Researcher: The target is a BPTI/Kunitz inhibitor domain-containing protein from Pristionchus, possibly just one domain of it.

Target sequence: MLPSLCFLFLLACSVHAGEECGSKKIMYFFDNSRMTCFPIETVQCSPEAKERFTTQRDCQARSIPMDYNTCAANSPAVKRPNGESHCFREGMPLDNESNRCPAGSVCNVGMNVGMCCDKKIQDEYYEEAKATCSDGKKSITSTENEFNQPLVGKKCSHNFCPSGSACKEGKYLAWCCK

Starting minibinder: MRRFFRDDRDREEDAAMRKILRRLVRDLMESHPDASPEAQFLAQRLLRWLDNPDISVDDLLGAFGNLYPLVVRR

Co-folded model of the target and the binder:
């Protein structure tokens, strides 16, 4: 009798604690062209929600190979005349003249091996990733990855910015200002 | 039996080292909120790599060695 009541109560709480279908919340989708997980407003219980992730971390874990290293915006690596594009951070034991990146490119360092990347693309992308706002406004902070960083998306049409903030869109990324 | 005990101790030591490294990454990034987006993205990836038991602690320490100079401008 008591176990049955507790069991029914727990089931009722579970049903009532769930999110309502039709409500909107921010989920994450994998953009294969950018090899990046971006925030997007998602209607719960929609077909789109089934293909999206609740957190950026889960999206990355399920969508991006663990050892994948790429240039900003998933742009092509810059090759030396010998056809290779791998590099190492300056001063590392494996860094030498034969694996230095060509002029106009920089070494994008990952875990061990870096990749030579177009400097203009790197600079433009990372400048946008600062999420700089005008007129004294501040960018919105995300805490999803265990430390504070700017909330950044792909496009303003994804409606990922919180109420009370305005979305700004650059060439590669979008961010929120209030 | 001997292998089993050694394997369990190795897993415990590995988990302990990963816990320490995760704390170091969080503390580094929290004390440098103005770190470049490049450093922030590498830190984000390193925290993800720490969750993968197939990546060795030596490789994770190497990745931290790449992160630290980016954050403290070395």

Modeller: Every structure and binding outcome here is a computer prediction, not a measurement.

Researcher: The first trial makes Pro37→Tyr, Arg48→Glu and Asp59→Glu in the binder. What do the old residues touch?

Modeller: On the target, Pro37 rests against Tyr126, Ala129 and Lys130. Arg48 hydrogen-bonds to the Gln60 and Ile64 backbone and lies against Met66, while Asp59 touches Met111 and bonds to Asn112. The variant ranks far worse, with no reliable binding arrangement. Glutamate cannot replace arginine as a hydrogen-bond donor, which may contribute.

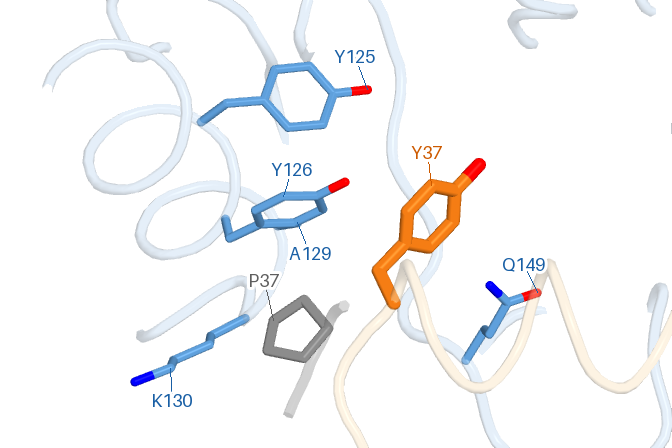
Pro37→Tyr near target Tyr126, Ala129 and Lys130, with the old side chain gray, the new one orange and target residues blue. These views use one predicted model apiece and draw its polar contacts as dashes; the text follows the consensus of the predictions, so the two can differ.

Researcher: What about Gln40→Leu, Ile55→Val and Asn66→Ser?

Modeller: Gln40 meets target Phe147 and Gln149, and Ile55 meets Met111. Asn66 touches target Val109 and hydrogen-bonds to Arg89 and the Gly110 and Met111 backbone. This is a poorer predicted binder. Leu40 keeps only Phe147 and Val55 keeps Met111, but Ser66 hardly reaches its neighbours. Serine is probably too short for asparagine's bonds, though the other swaps may share the blame.

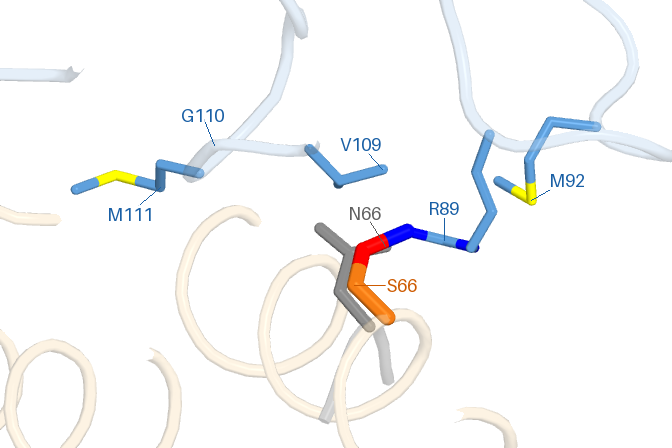
Asn66→Ser beside target Arg89, Val109, Gly110 and Met111.

Researcher: And Asn66→Tyr alone, at that same site by target Arg89 and Gly110?

Modeller: That is predicted to be severely damaging, and the binder's placement becomes uncertain. Since neither a smaller nor a larger residue has helped, I infer that the site favors asparagine's compact amide, which both donates and accepts hydrogen bonds.

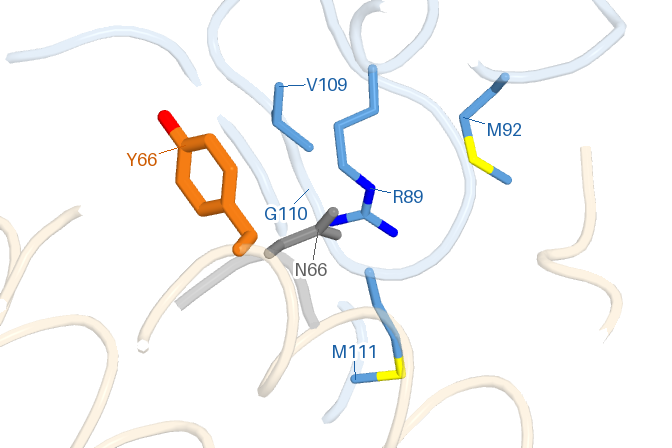
Asn66→Tyr with target Arg89, Val109, Gly110 and Met111.

Researcher: Next are Glu38→Asp, Ala43→Glu and Arg48→His.

Modeller: Glu38 leans on target Tyr126, Ala43 sits against Phe147, and Arg48 reaches the Gln60 and Ile64 backbone. The result ranks far worse, without a dependable bound structure. Histidine lacks arginine's reach, and Glu43 would put a charge beside an aromatic ring. Either could be costly.

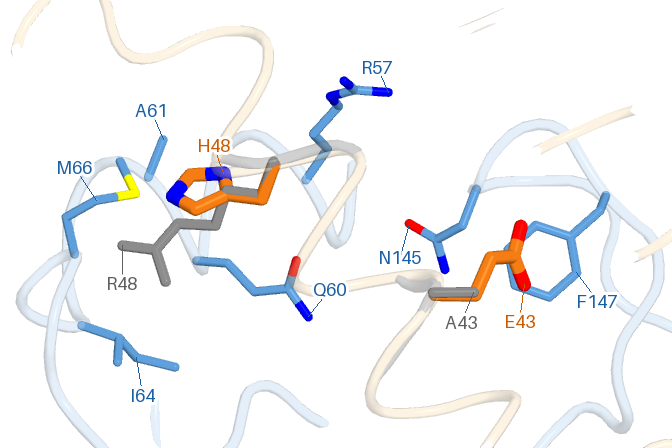
Arg48→His and Ala43→Glu, overlaid on the earlier design's pose, near target Gln60, Ile64, Met66 and Phe147.

Researcher: How do Gln40→Ser, Ile55→Val and Asp59→Tyr fare?

Modeller: Gln40 spans target Phe147 and Gln149, Ile55 and Asp59 both touch Met111, and Asp59 bonds to Asn112. Together the swaps make a much poorer predicted binder. Ser40 loses Phe147, Val55 has no lasting contact, and Tyr59 touches Met111 and Asn112 without the hydrogen bond. Binder Leu42, Arg45 and Leu46 gain contact with Met111 while contacts with target Tyr126, Asn145 and Glu146 are lost, suggesting an unhelpful shift in seating.

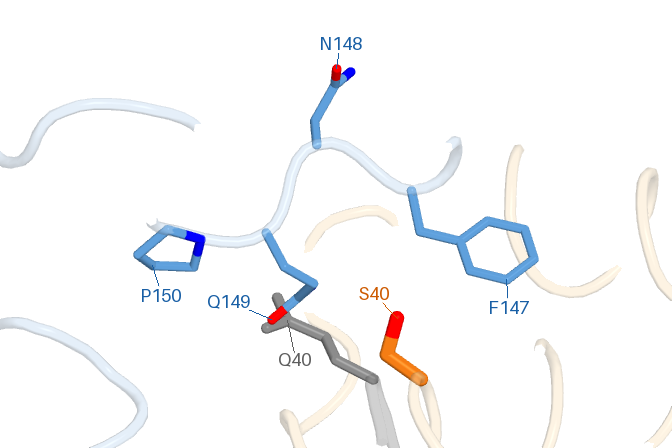
Gln40→Ser near target Phe147 and Gln149.

Researcher: Suppose we take Gln40→Arg, Ala43→Trp and Ile55→Trp.

Modeller: Gln40 and Ala43 both contact target Phe147, and Ile55 lies against Met111. The combination is predicted to be very damaging, and no trustworthy complex emerges. All three residues grow, so crowding is plausible, but I can't assign it to one position.

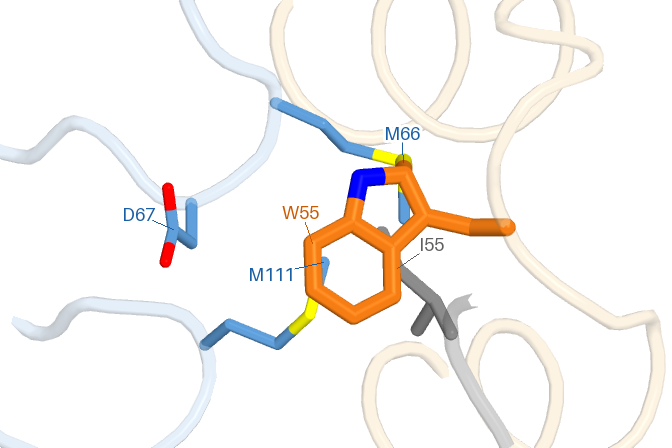
Ile55→Trp near target Met66, Asp67 and Met111.

Researcher: What happens with Gln44→Phe, Arg45→Ala and Leu47→Ala?

Modeller: Gln44 hydrogen-bonds to target Gln56 and Asn145, Arg45 bonds to Asn69, and Leu47 covers Glu146 and Phe147. This ranks far below the starting design, which is still the incumbent, and its docking is unresolved. Removing polar links and nonpolar bulk together probably leaves the binder's second helix too little grip.

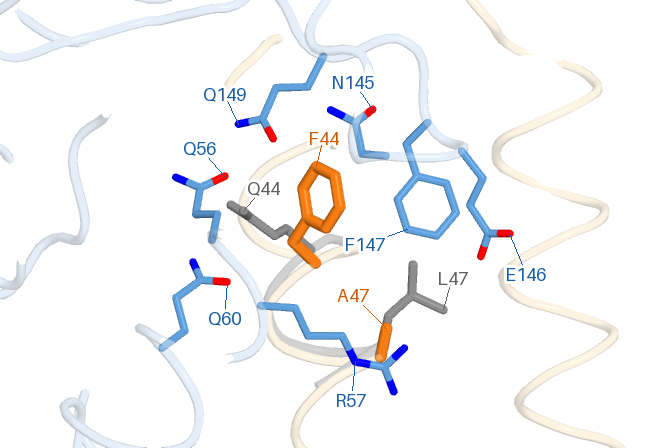
Gln44→Phe and Leu47→Ala near target Gln56, Asn145, Glu146 and Phe147.

Researcher: Now Pro33→Thr, Leu42→Tyr and Pro69→Asp.

Modeller: Pro33 is in a loop with no lasting target contact. Leu42 touches target Gly110, and Pro69 touches Arg89. The variant is a better predicted binder and becomes the incumbent, with all three swaps carried forward. Tyr42 lies against Val109 and Gly110 and hydrogen-bonds to the Gly110 backbone. Asp69 forms a salt bridge with Arg89, while Thr33 stays clear of the target. The new polar links may outweigh the contacts lost by binder Trp49, Ala63 and Gly65, but no swap can be credited alone.

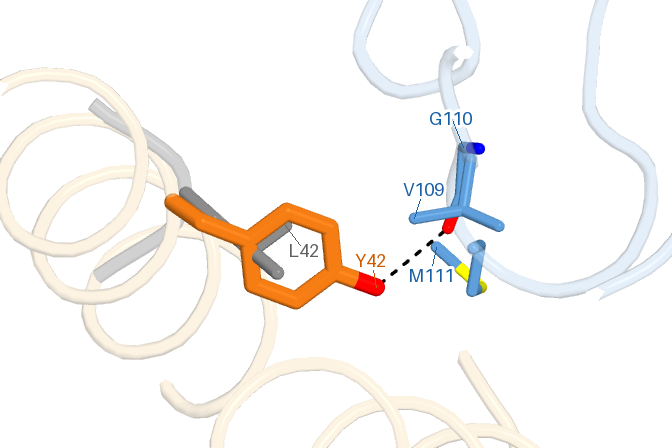
Leu42→Tyr beside target Val109, Gly110 and Met111.

Researcher: On that incumbent, what does Asp59→Glu do by itself?

Modeller: Asp59 touches target Met111 and bonds to Asn112. The swap is predicted to be tolerated, ranking about level, so the incumbent stays. Glu59 keeps Met111 but drops the Asn112 bond, and binder Asn66 loses its bond to Gly110. Neither bond seems essential by itself. This also points toward the swaps at 37 or 48 as the trouble in the first trial.

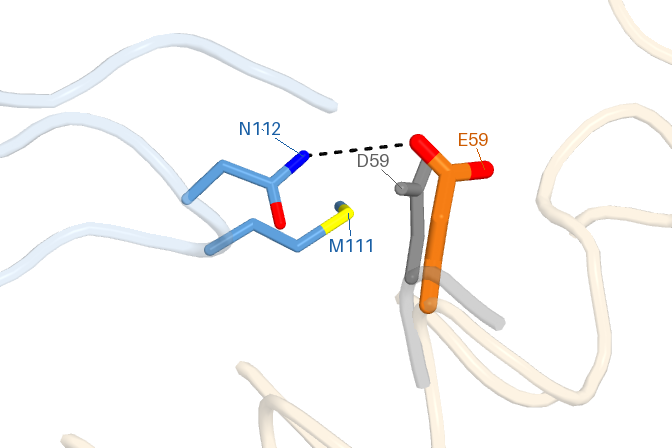
Asp59→Glu beside target Met111 and Asn112.

Researcher: Then Gln44→Thr, Ala63→Leu and Gly65→Glu?

Modeller: Gln44 bonds to target Asn145, while Ala63 only grazes Met111 and Gly65 grazes Arg89. The set ranks worse. Thr44 bonds to Gln149 instead, Leu63 gains contact with Met111, and Glu65 finds no stable partner. Binder Tyr42, Asp59 and Asn66 lose packing along the target's Val109 to Met111 stretch, so the added bulk may displace existing contacts.

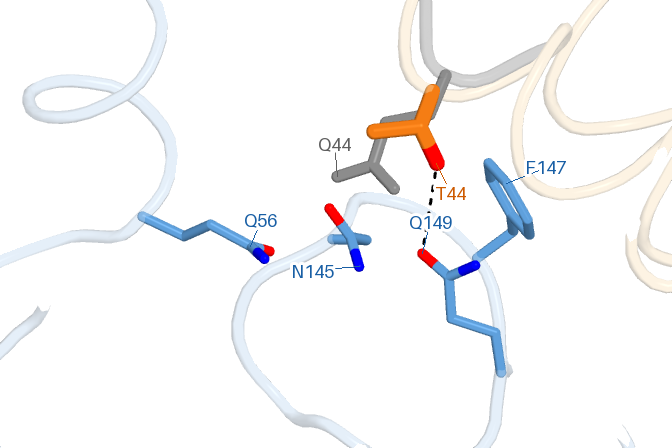
Gln44→Thr near target Gln56, Asn145 and Gln149.

Researcher: What about Phe41→Gln?

Modeller: Phe41 rests on target Tyr126, Ala129 and Gln149. The ranking is essentially unchanged, and the incumbent keeps phenylalanine. Gln41 only brushes those residues, and binder Arg48 loses its packing on Gln60 and its bond to Ile64. The contacts don't explain why this costs so little, but the ring appears dispensable.

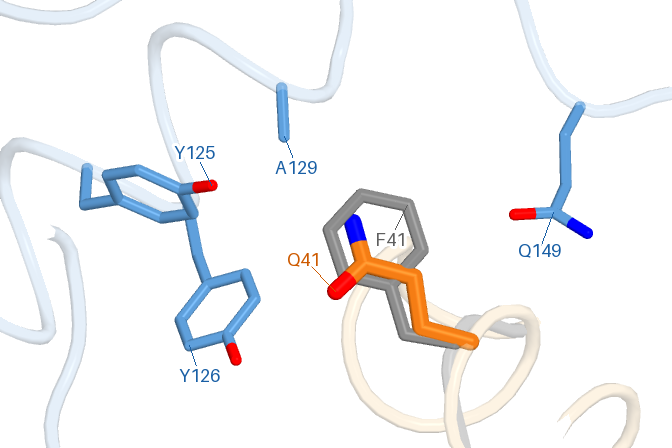
Phe41→Gln near target Tyr126, Ala129 and Gln149.

Researcher: And Leu47→Phe?

Modeller: In the incumbent, Leu47 touches target Phe147. The swap is predicted to be advantageous and is carried forward. Phe47 contacts both Glu146 and Phe147, so its broader, flat ring probably covers this loop more fully. As the only change, it earns the credit.

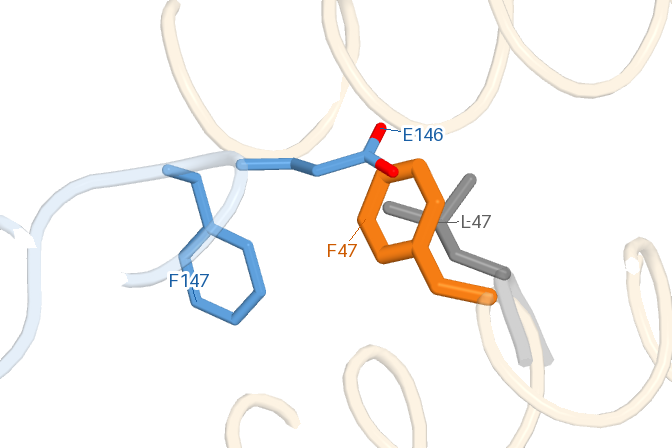
Leu47→Phe beside target Glu146 and Phe147.

Researcher: Next come Phe41→Met, Tyr42→Gln and Asp59→Gly.

Modeller: Phe41 touches target Tyr126 and Ala129, Tyr42 packs against and bonds to Gly110, and Asp59 meets Met111. This is a far poorer predicted binder than the incumbent. Met41 keeps only Tyr126. Gln42 bonds to the Val109 and Gly110 backbone but lacks the ring's packing, and Gly59 scarcely touches the target. Since position 41 tolerates glutamine, I suspect the lost tyrosine ring or glycine loosening the third helix.

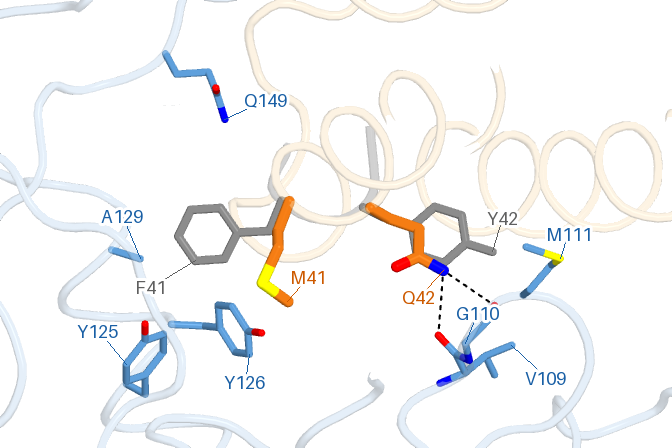
Phe41→Met and Tyr42→Gln near target Val109, Gly110, Tyr126 and Ala129.

Researcher: How about Phe47→Trp, Asn52→Leu and Asp69→Asn?

Modeller: Phe47 covers target Glu146 and Phe147, Asn52 touches Met66, and Asp69 sits against Arg89. The variant ranks much worse, although each new residue keeps those neighbours. Binder Arg22 loses its salt bridge to Glu146, and contacts around Phe147 rearrange. Tryptophan may be too large here, or neutralizing position 69 may weaken the attraction to Arg89.

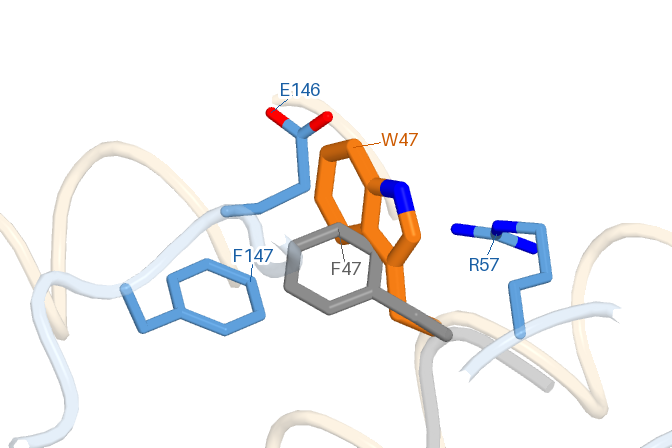
Phe47→Trp near target Arg57, Glu146 and Phe147.

Researcher: What do Arg26→Glu, Glu38→Asp and Asp59→Pro give?

Modeller: Arg26 forms a salt bridge with target Glu146, Glu38 touches Tyr126, and Asp59 touches Met111. These swaps are predicted to be strongly damaging. Asp38 and Pro59 keep their contacts, but Glu26 has no steady partner, and binder Arg22 also loses its bridge to Glu146. Charge repulsion is a likely cause, though proline could also distort the third helix.

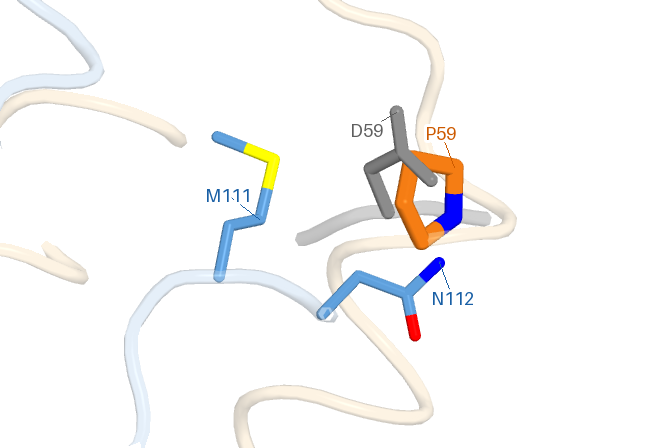
Asp59→Pro beside target Met111 and Asn112.

Researcher: Which design is best overall?

Modeller: The one carrying Pro33→Thr, Leu42→Tyr, Leu47→Phe and Pro69→Asp. It ranks far better than the start, and its interface is predicted with confidence.

Final sequence: MRRFFRDDRDREEDAAMRKILRRLVRDLMESHTDASPEAQFYAQRLFRWLDNPDISVDDLLGAFGNLYDLVVRR

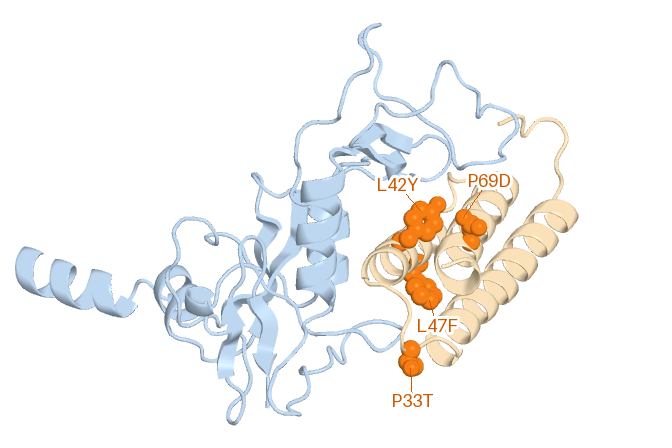
The final complex, with the target pale blue, the binder pale orange and the side chains that differ from the start as orange spheres.

Researcher: So what does this target want from a binder?

Modeller: The predictions favor nonpolar cover for the target's Phe147 loop, with phenylalanine at binder position 47 alongside Met29 and a small Ala43. Binder Arg22 and Arg26 supply positive charge for the neighbouring Glu146. Along the target's Val109 to Met111 stretch, they favor side chains that both pack and bond to the backbone, namely binder Asn66 and Tyr42. An acidic residue at binder position 69 suits target Arg89.

The binder's second helix also presents Gln44 to target Gln56, Arg45 to Asn69, Arg48 and Trp49 to the backbone from Gln60 to Met66, and Asp51 to Arg57. Only Phe47 and Asn66 have single-swap support, so the other preferences are less certain. Position 41 accepts glutamine, and position 59 accepts either acid.

Above all, the predictions argue against tyrosine at 66. More tentatively, they disfavor shortening Asn66, replacing Arg48, putting negative charge opposite target Glu146, adding tryptophan bulk at 43, 47 or 55, and placing glycine or proline at 59.